The binder covered two neighbouring patches on a YkgJ family cysteine cluster protein from Chloroflexota: an aromatic patch built from strands, loops and a helix, and a helical face bordered by the acidic and hydrophobic residues of the C-terminal tail.

Target sequence: MTSPDETGQSAANLLCKACGLCCSGHLFIWVKLRPAELDPAQALGMQVYRSDPSQRGFNQPCPLWLGQCTIYTSKNYPHACRAYKCKLLKEVIAEKTTLPDSLTAIEQTKNMIRELEPLLPALPNPNFRERLVARIERPQDFAEMQASAAEFGQKAAALLDVYEKIFGVNDLLEKP

Starting minibinder, 77 residues: QNENGFFRRHQTAEEALRRLEAIQRAIEAFKRESESSGGSGESPEETAIILPLLLSYERRMKRRVAQLRREEAEEQQ

Here is the predicted structure of the unmutated complex.
């Protein structure tokens, strides 16, 4: 009896448990839930939206991301989180890049995010992606931040390029 | 085949159109500042970097509005 292939799935588990960018309000803003997932997700601590059939889910950042996904092995881990595979993850699974190189890319992306954080406007929703998009799309609403405009433009453009080329995410134009 | 839809809320064509209009107002504002100030507006460097991004987003959002309108029309059949 030979052990099953653990490489792709083990690497996927390690990458996603450590990364968090797709569930922490950096790459996206939402997690879609199936109807059967609503009560389990609420019991785990998510604030679920359930009354509109087209809006079943919860907002990011995920409250269960605490430096790692704390429910990754739970039977109640949402289908969306299990099924979604970003470009970087797909490349690790396909062995087009390595897990160490991918973790390095994630850390570099997190550094870019940290440098941008003080350049983002304060909004009622603390979601990074919504704050980034707001300053890009409605710069006149944040004219008091003009002193950092050149730095913001350079760093925002660089981060969006990383989102697209490394993670395969180029749809920041989705509504919150 | 990216499955970004798992992390996407439903969006109506009307909601997408409102966002497109906000992007278009931002584009107009950057263009007006560049022209009227002779490059001495509030931030010429931000304009040179952000305006191309806004133009790309405008193009993407126009396609998204058209797609959502088609989907809504098909649902009414």
């Amino acid at each position: 009896m030979t052990s099953p292939d653990e490489t792709g799935q083990s690497a996927a588990n390690l990458l996603c448990k450590a990364c968090g960018l797709c569930c922490s309000g950096h790459l996206f803003i939402w997690v879609k839930l199936r109807p059967a997932e609503l009560d389990p997700a609420q019991a785990l601590g998510m604030q679920v939206y359930r009354s509109d059939p087209s809006q079943r889910g919860f907002n990011q950042p995920c409250p269960l991301w605490l430096g790692q996904c704390t429910i990754y092995t739970s039977k109640n881990y949402p289908h969306a989180c299990r099924a979604y595979k970003c470009k970087l993850l797909k490349e690790v699974i396909a062995e087009k890049t390595t897990l160490p190189d991918s973790l390095t890319a994630i850390e570099q992306t997190k550094n870019m995010i940290r440098e941008l954080e003080p350049l983002l406007p304060a909004l009622p929703n603390p979601n990074f992606r919504e704050r980034l998009v707001a300053r890009i799309e409605r710069p006149q609403d944040f004219a008091e931040m003009q002193a950092s405009a050149a730095e913001f433009g350079q760093k925002a453009a660089a981060l969006l390029d990383v989102y697209e080329k490394i993670f395969g995410v180029n749809d920041l134009l989705e509504k919150p | 085949q990216n499955e970004n839809g798992f992390f996407r809320r439903h969006q109506t064509a009307e909601e997408a159109l409102r966002r497109l209009e906000a992007i278009q107002r931002a584009i107009e504002a950057f263009k007006r500042e560049s022209e009227s100030s002779g490059g001495s507006g509030e931030s010429p460097e931000e304009t040179a970097i952000i305006l191309p991004l806004l133009l790309s987003y405008e193009r993407r959002m126009k396609r998204r509005v058209a797609q959502l309108r088609r989907e809504e029309a098909e649902e009414q059949q």

The binder's first helix and the following loop lay around target F28, W30 and Y84. Its second and third helices met the face bearing target I136, E137 and A149, along with the tail near L173. All structures and binding outcomes here were predicted by computer, and none was measured. Each round was compared with the parent sequence, the best design up to that point.

## Round 1

Introducing R19→M and E45→F into the binder sharply lowered its predicted affinity. In the second helix, R19 had formed a salt bridge with target E137 and a hydrogen bond to the backbone of target L172, neither of which methionine's side chain can supply. The variant could not be placed reliably. Since E45 had no steady contact, the lost arginine was the likelier cause.

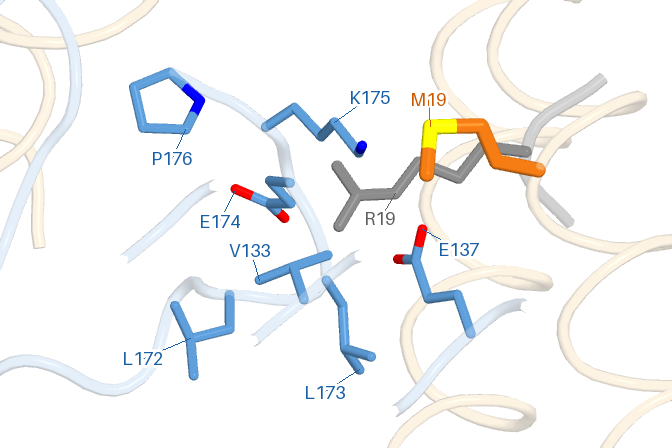
R19→M near target E137 and L172, with the old side chain gray, the new one orange and target residues blue. Throughout, dashed lines are the polar contacts of just the one model drawn; the description keeps to bonds found in a majority of the models.

## Round 2

N4→Y with F6→D seemed to hurt predicted binding. In the first helix, Y4 still touched target F28 and added V169, but lost the hydrogen bond to D171. D6 kept the backbone bond to target K32 while giving up H79 and A83. The whole binder shifted, leaving the responsibility of each substitution unclear.

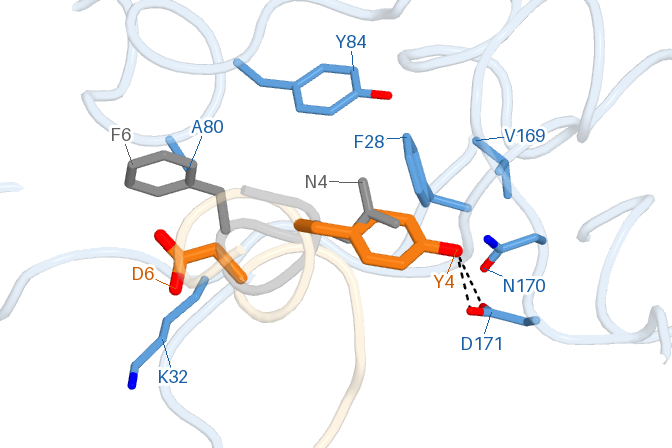
N4→Y and F6→D beside target F28, K32, A80 and D171.

## Round 3

The binder with F6→G and R19→D was predicted to fall far short of the parent sequence, and its placement was uncertain. Glycine removed the ring that had rested on target H79, A80 and A83, and may have loosened the first helix. Aspartate replaced the positive partner of target E137 with a potentially repulsive charge.

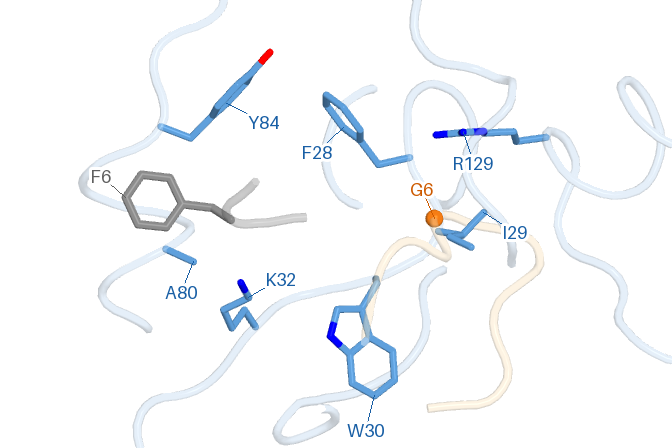
F6→G near target K32, A80 and Y84, overlaid on the parent's pose.

## Round 4

Introducing N4→Y and R19→V greatly reduced computed affinity, leaving no dependable pose. Valine could not reproduce the arginine's bonds to target E137 and the tail. Y4 had been compatible with a defined pose in round 2, so suspicion fell mainly on position 19.

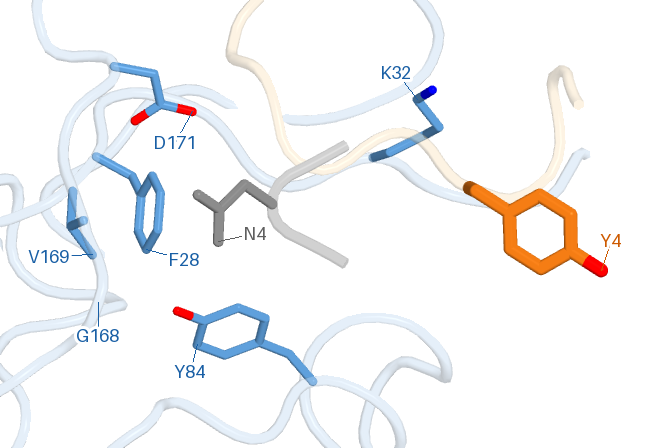
N4→Y near target F28, V169 and D171, overlaid on the parent's pose.

## Round 5

R9→E with E15→F appeared to weaken modelled binding. The binder's loop residue R9 had lain against target W30 and hydrogen-bonded to N59, whereas binder E15 had no regular partner. The new contacts were unresolved, but glutamate plausibly suited the tryptophan ring less well than arginine's flat, positive end.

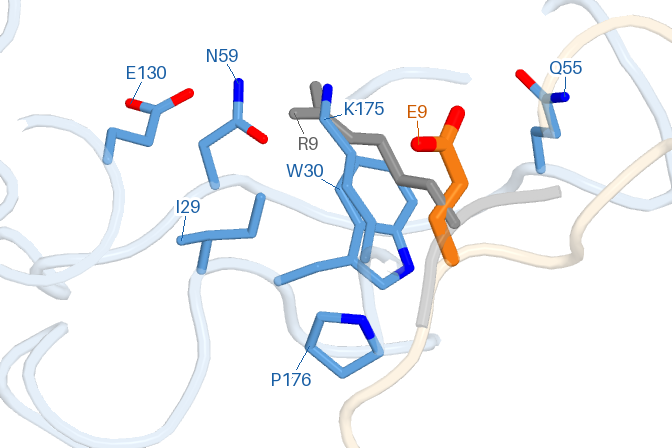
R9→E beside target W30, Q55 and N59.

## Round 6

The binder with F7→I and E42→K underperformed the parent sequence in the prediction and had no clear placement. F7 had nestled among target F28, W30, V31, A80 and Y84, while binder E42 only grazed target Q146. The smaller, branched isoleucine probably filled that aromatic pocket poorly.

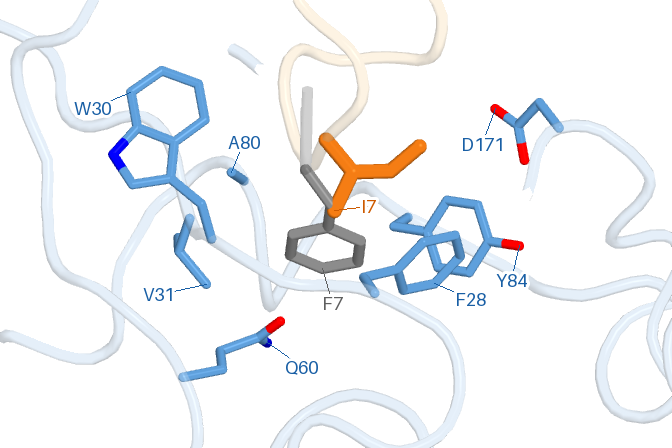
F7→I among target F28, W30, V31 and Y84.

## Round 7

Introducing R8→I and M61→K lowered expected affinity. R8 had paired with target D171 and E174, and M61 in the third helix had rested on target L173. No trustworthy pose emerged. Either removing the salt bridges or putting a charge beside leucine could have loosened the hold on the tail.

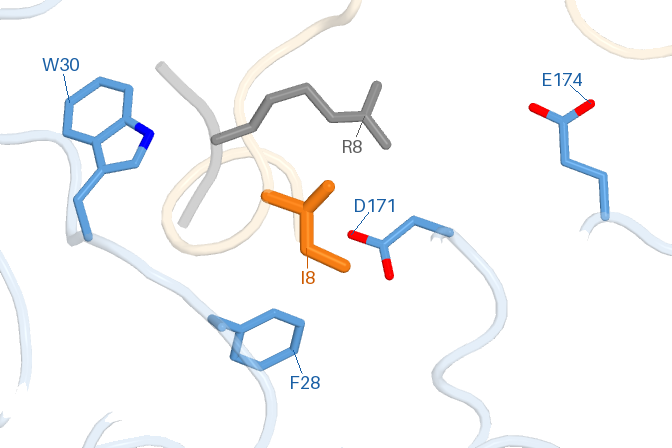
R8→I near target D171 and E174.

## Round 8

F6→E with I23→F seemed to help predicted binding greatly. E6 retained the backbone bond to target K32, which needs no particular side chain, and still touched A80. In the second helix, F23 met target E137 as isoleucine had, perhaps covering it more broadly. Elsewhere, binder N4 gained a bond to the backbone of target G168, and binder I50 moved from target G153 to A149 and A150. These modest changes did not fully explain the gain or assign it to either substitution. Both were carried forward.

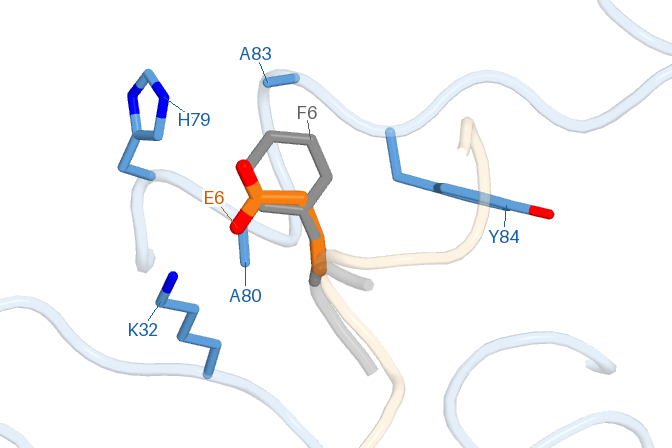
F6→E beside target K32, H79, A80 and A83.

## Round 9

The binder with R19→E and F23→W was computed to bind far more weakly than the new parent sequence. Both original residues had contacted target E137, and R19 had also held the backbone of target L173. Charge repulsion and crowding by the larger ring were both plausible, though no reliable pose was available to check them.

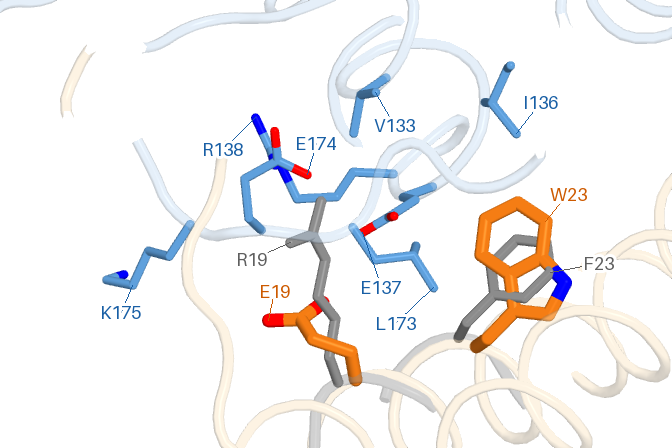
R19→E and F23→W near target E137 and L173, overlaid on the parent's pose.

## Round 10

Introducing F7→L and R19→W cut predicted affinity steeply and left the binding geometry undetermined. Leucine offered no ring to the pocket lined by target F28 and Y84, and tryptophan offered no charge to target E137. Hydrophobic bulk apparently could not stand in for the original pair.

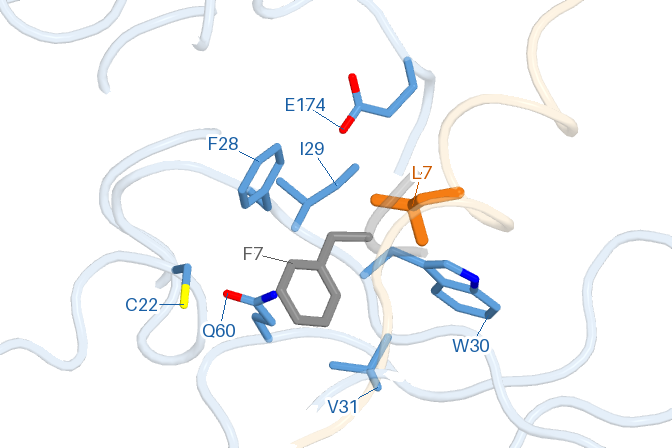
F7→L near target F28, W30 and V31, overlaid on the parent's pose.

## Round 11

N4→L with E42→L seemed not to matter for modelled binding, and neither was kept. L4 stayed on target F28 and traded hydrogen bonds to Y84 and G168 for contact with V169. L42 lost a hydrogen bond to target Q146 but remained against it. Nonpolar contact may have offset the missing bonds.

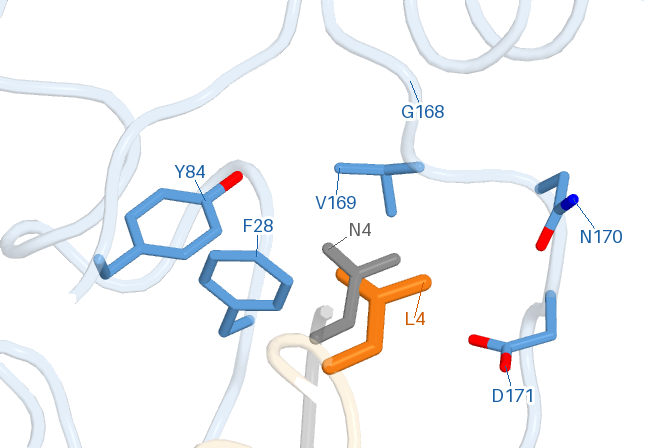
N4→L beside target F28, Y84, G168 and V169.

## Round 12

The binder with E35→A and E42→F was predicted to outbind the parent sequence. Position 35, in the second helix, had no steady target contact before or after. In the following loop, F42 gave up glutamate's hydrogen bond and lay across target Q146 and A149, while binder G41 and E46 gained hydrogen bonds to Q146. The ring may have seated this loop better, although alanine could also have stabilized its helix. Both substitutions were carried forward.

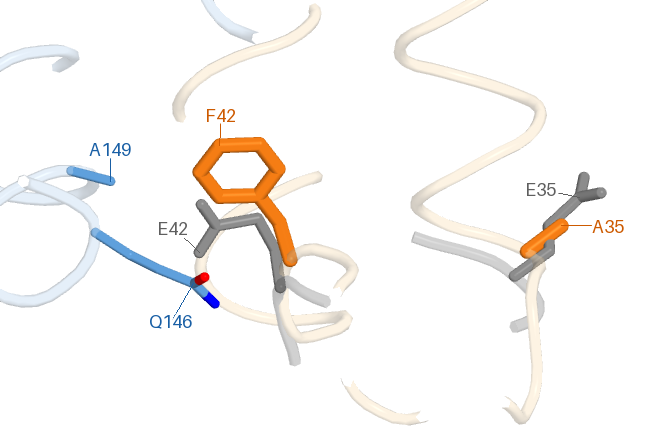
E42→F and E35→A, with target Q146 and A149.

## Round 13

Introducing Q11→K and A29→S left expected affinity about the same. Loop residue Q11 had hydrogen-bonded to the backbone of target L173, whereas lysine only brushed E174 and K175. In the second helix, S29 formed hydrogen bonds with target Q140, which alanine had scarcely reached. Loss and gain may have cancelled, and the parent sequence stayed.

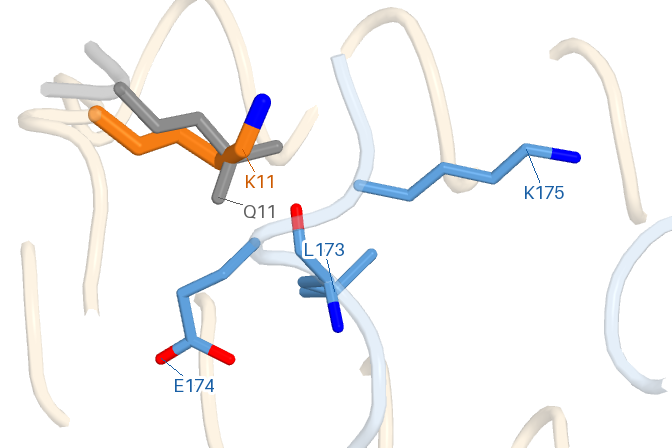
Q11→K beside target L173, E174 and K175.

## Round 14

E6→L with R64→Q appeared to hurt computed binding. L6 made the same contacts with target K32 and A80 as glutamate. In the third helix, R64 had formed a salt bridge with target D171 and touched L173, but glutamine met only L172. Binder R8 also lost its salt bridge to target E174, suggesting weaker charge pairing with the tail as the cause.

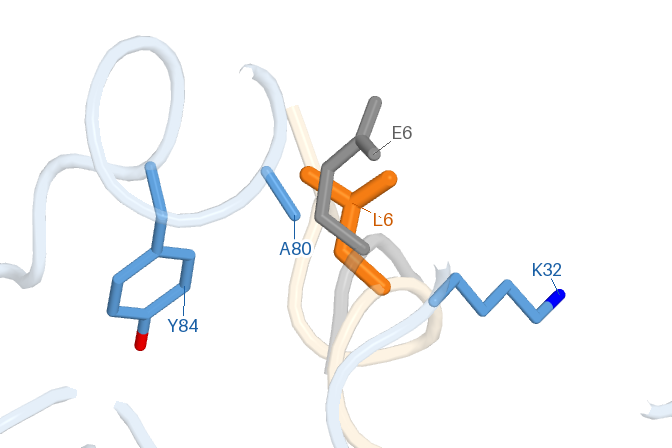
E6→L near target K32, A80 and Y84.

## Round 15

The binder with E6→D and A29→E roughly matched the parent sequence in predicted affinity and was not adopted. D6 preserved the backbone bond to target K32 and the contact with A80, while binder E29 settled against target Q140. This fitted the idea that position 6 worked largely through its backbone.

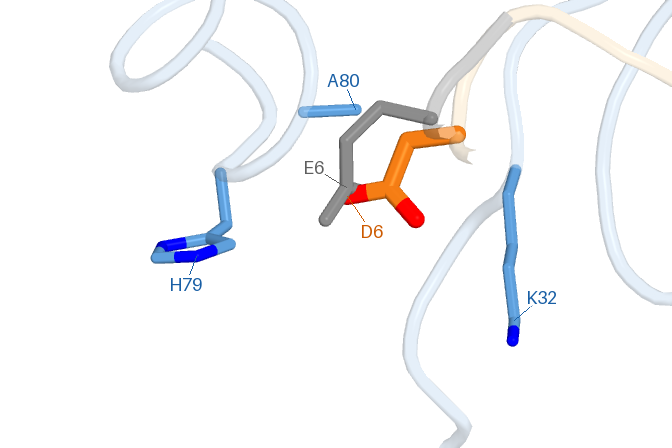
E6→D beside target K32, H79 and A80.

## Round 16

Introducing R9→Y and Y57→G severely lowered modelled affinity, with no convincing pose. R9 had touched target W30 and P176 and bonded to N59. In the third helix, Y57 had covered target I136, E137 and L172 and hydrogen-bonded to E137. Glycine probably left a gap and weakened that helix, though losing arginine could also have contributed.

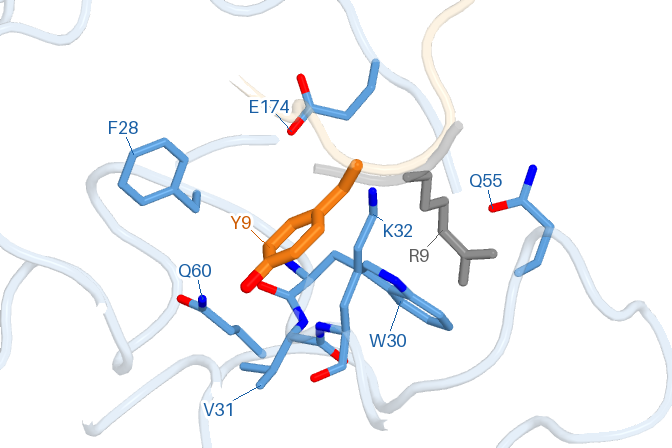
R9→Y near target W30 and Q55, overlaid on the parent's pose.

## Round 17

F23→R with R64→N seemed to harm predicted binding badly. R23 lay against target E137 as phenylalanine had, but formed no salt bridge. N64 kept target L173 and lost D171, and binder R8 again lost its salt bridge to target E174. A new salt bridge from binder R9 to target E130 apparently did not compensate. The tail losses echoed round 14, and the missing ring may have added to the cost.

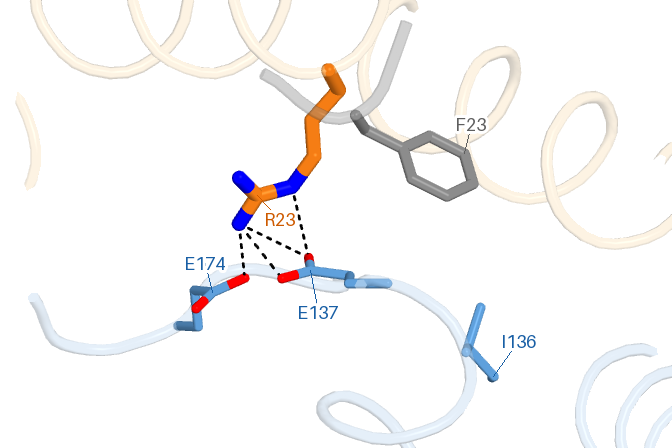
F23→R near target I136, E137 and E174.

## The resulting design

The best design came from round 12. It carried F6→E, I23→F, E35→A and E42→F, and was predicted to bind far better than the start.

Final sequence: QNENGEFRRHQTAEEALRRLEAFQRAIEAFKRESASSGGSGFSPEETAIILPLLLSYERRMKRRVAQLRREEAEEQQ

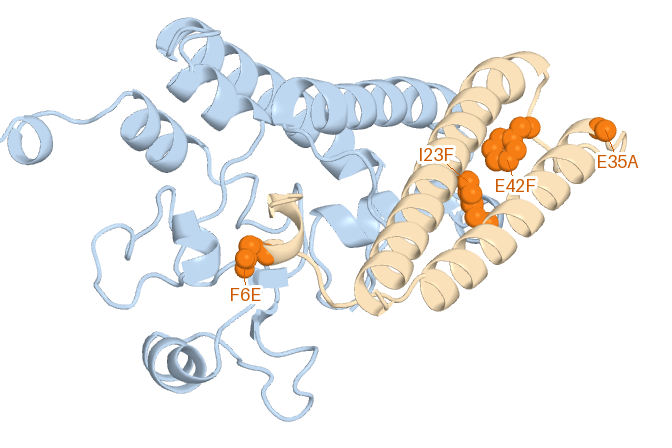
The whole final complex, with the target pale blue, the binder pale orange and side chains that differ from the start as orange spheres.

Because substitutions always came in pairs, preferences at single positions remained inferences. The predictions most consistently favored arginine at binder position 19, linking target E137 to the backbone of the tail. Every variant that replaced it fared far worse. They also favored binder R8 and R64 against target D171 and E174, and binder R9 against target W30 and N59.

Aromatic side chains were favored at binder position 7, in the pocket by target F28 and Y84, and at position 57, where tyrosine also bonded to target E137. Phenylalanines at binder positions 23 and 42 each accompanied a predicted gain, while binder I49, I50, L53, L54 and M61 supplied nonpolar contact along the helical face and tail. Binder position 6 accepted either acidic residue, position 29 accepted serine or glutamate, and position 4 accepted leucine, although both variants with tyrosine there fared worse.

The predictions argued against acidic or hydrophobic replacements for the interface arginines, shorter neutral residues at binder position 64, and removal of the rings at binder positions 7, 23 and 57.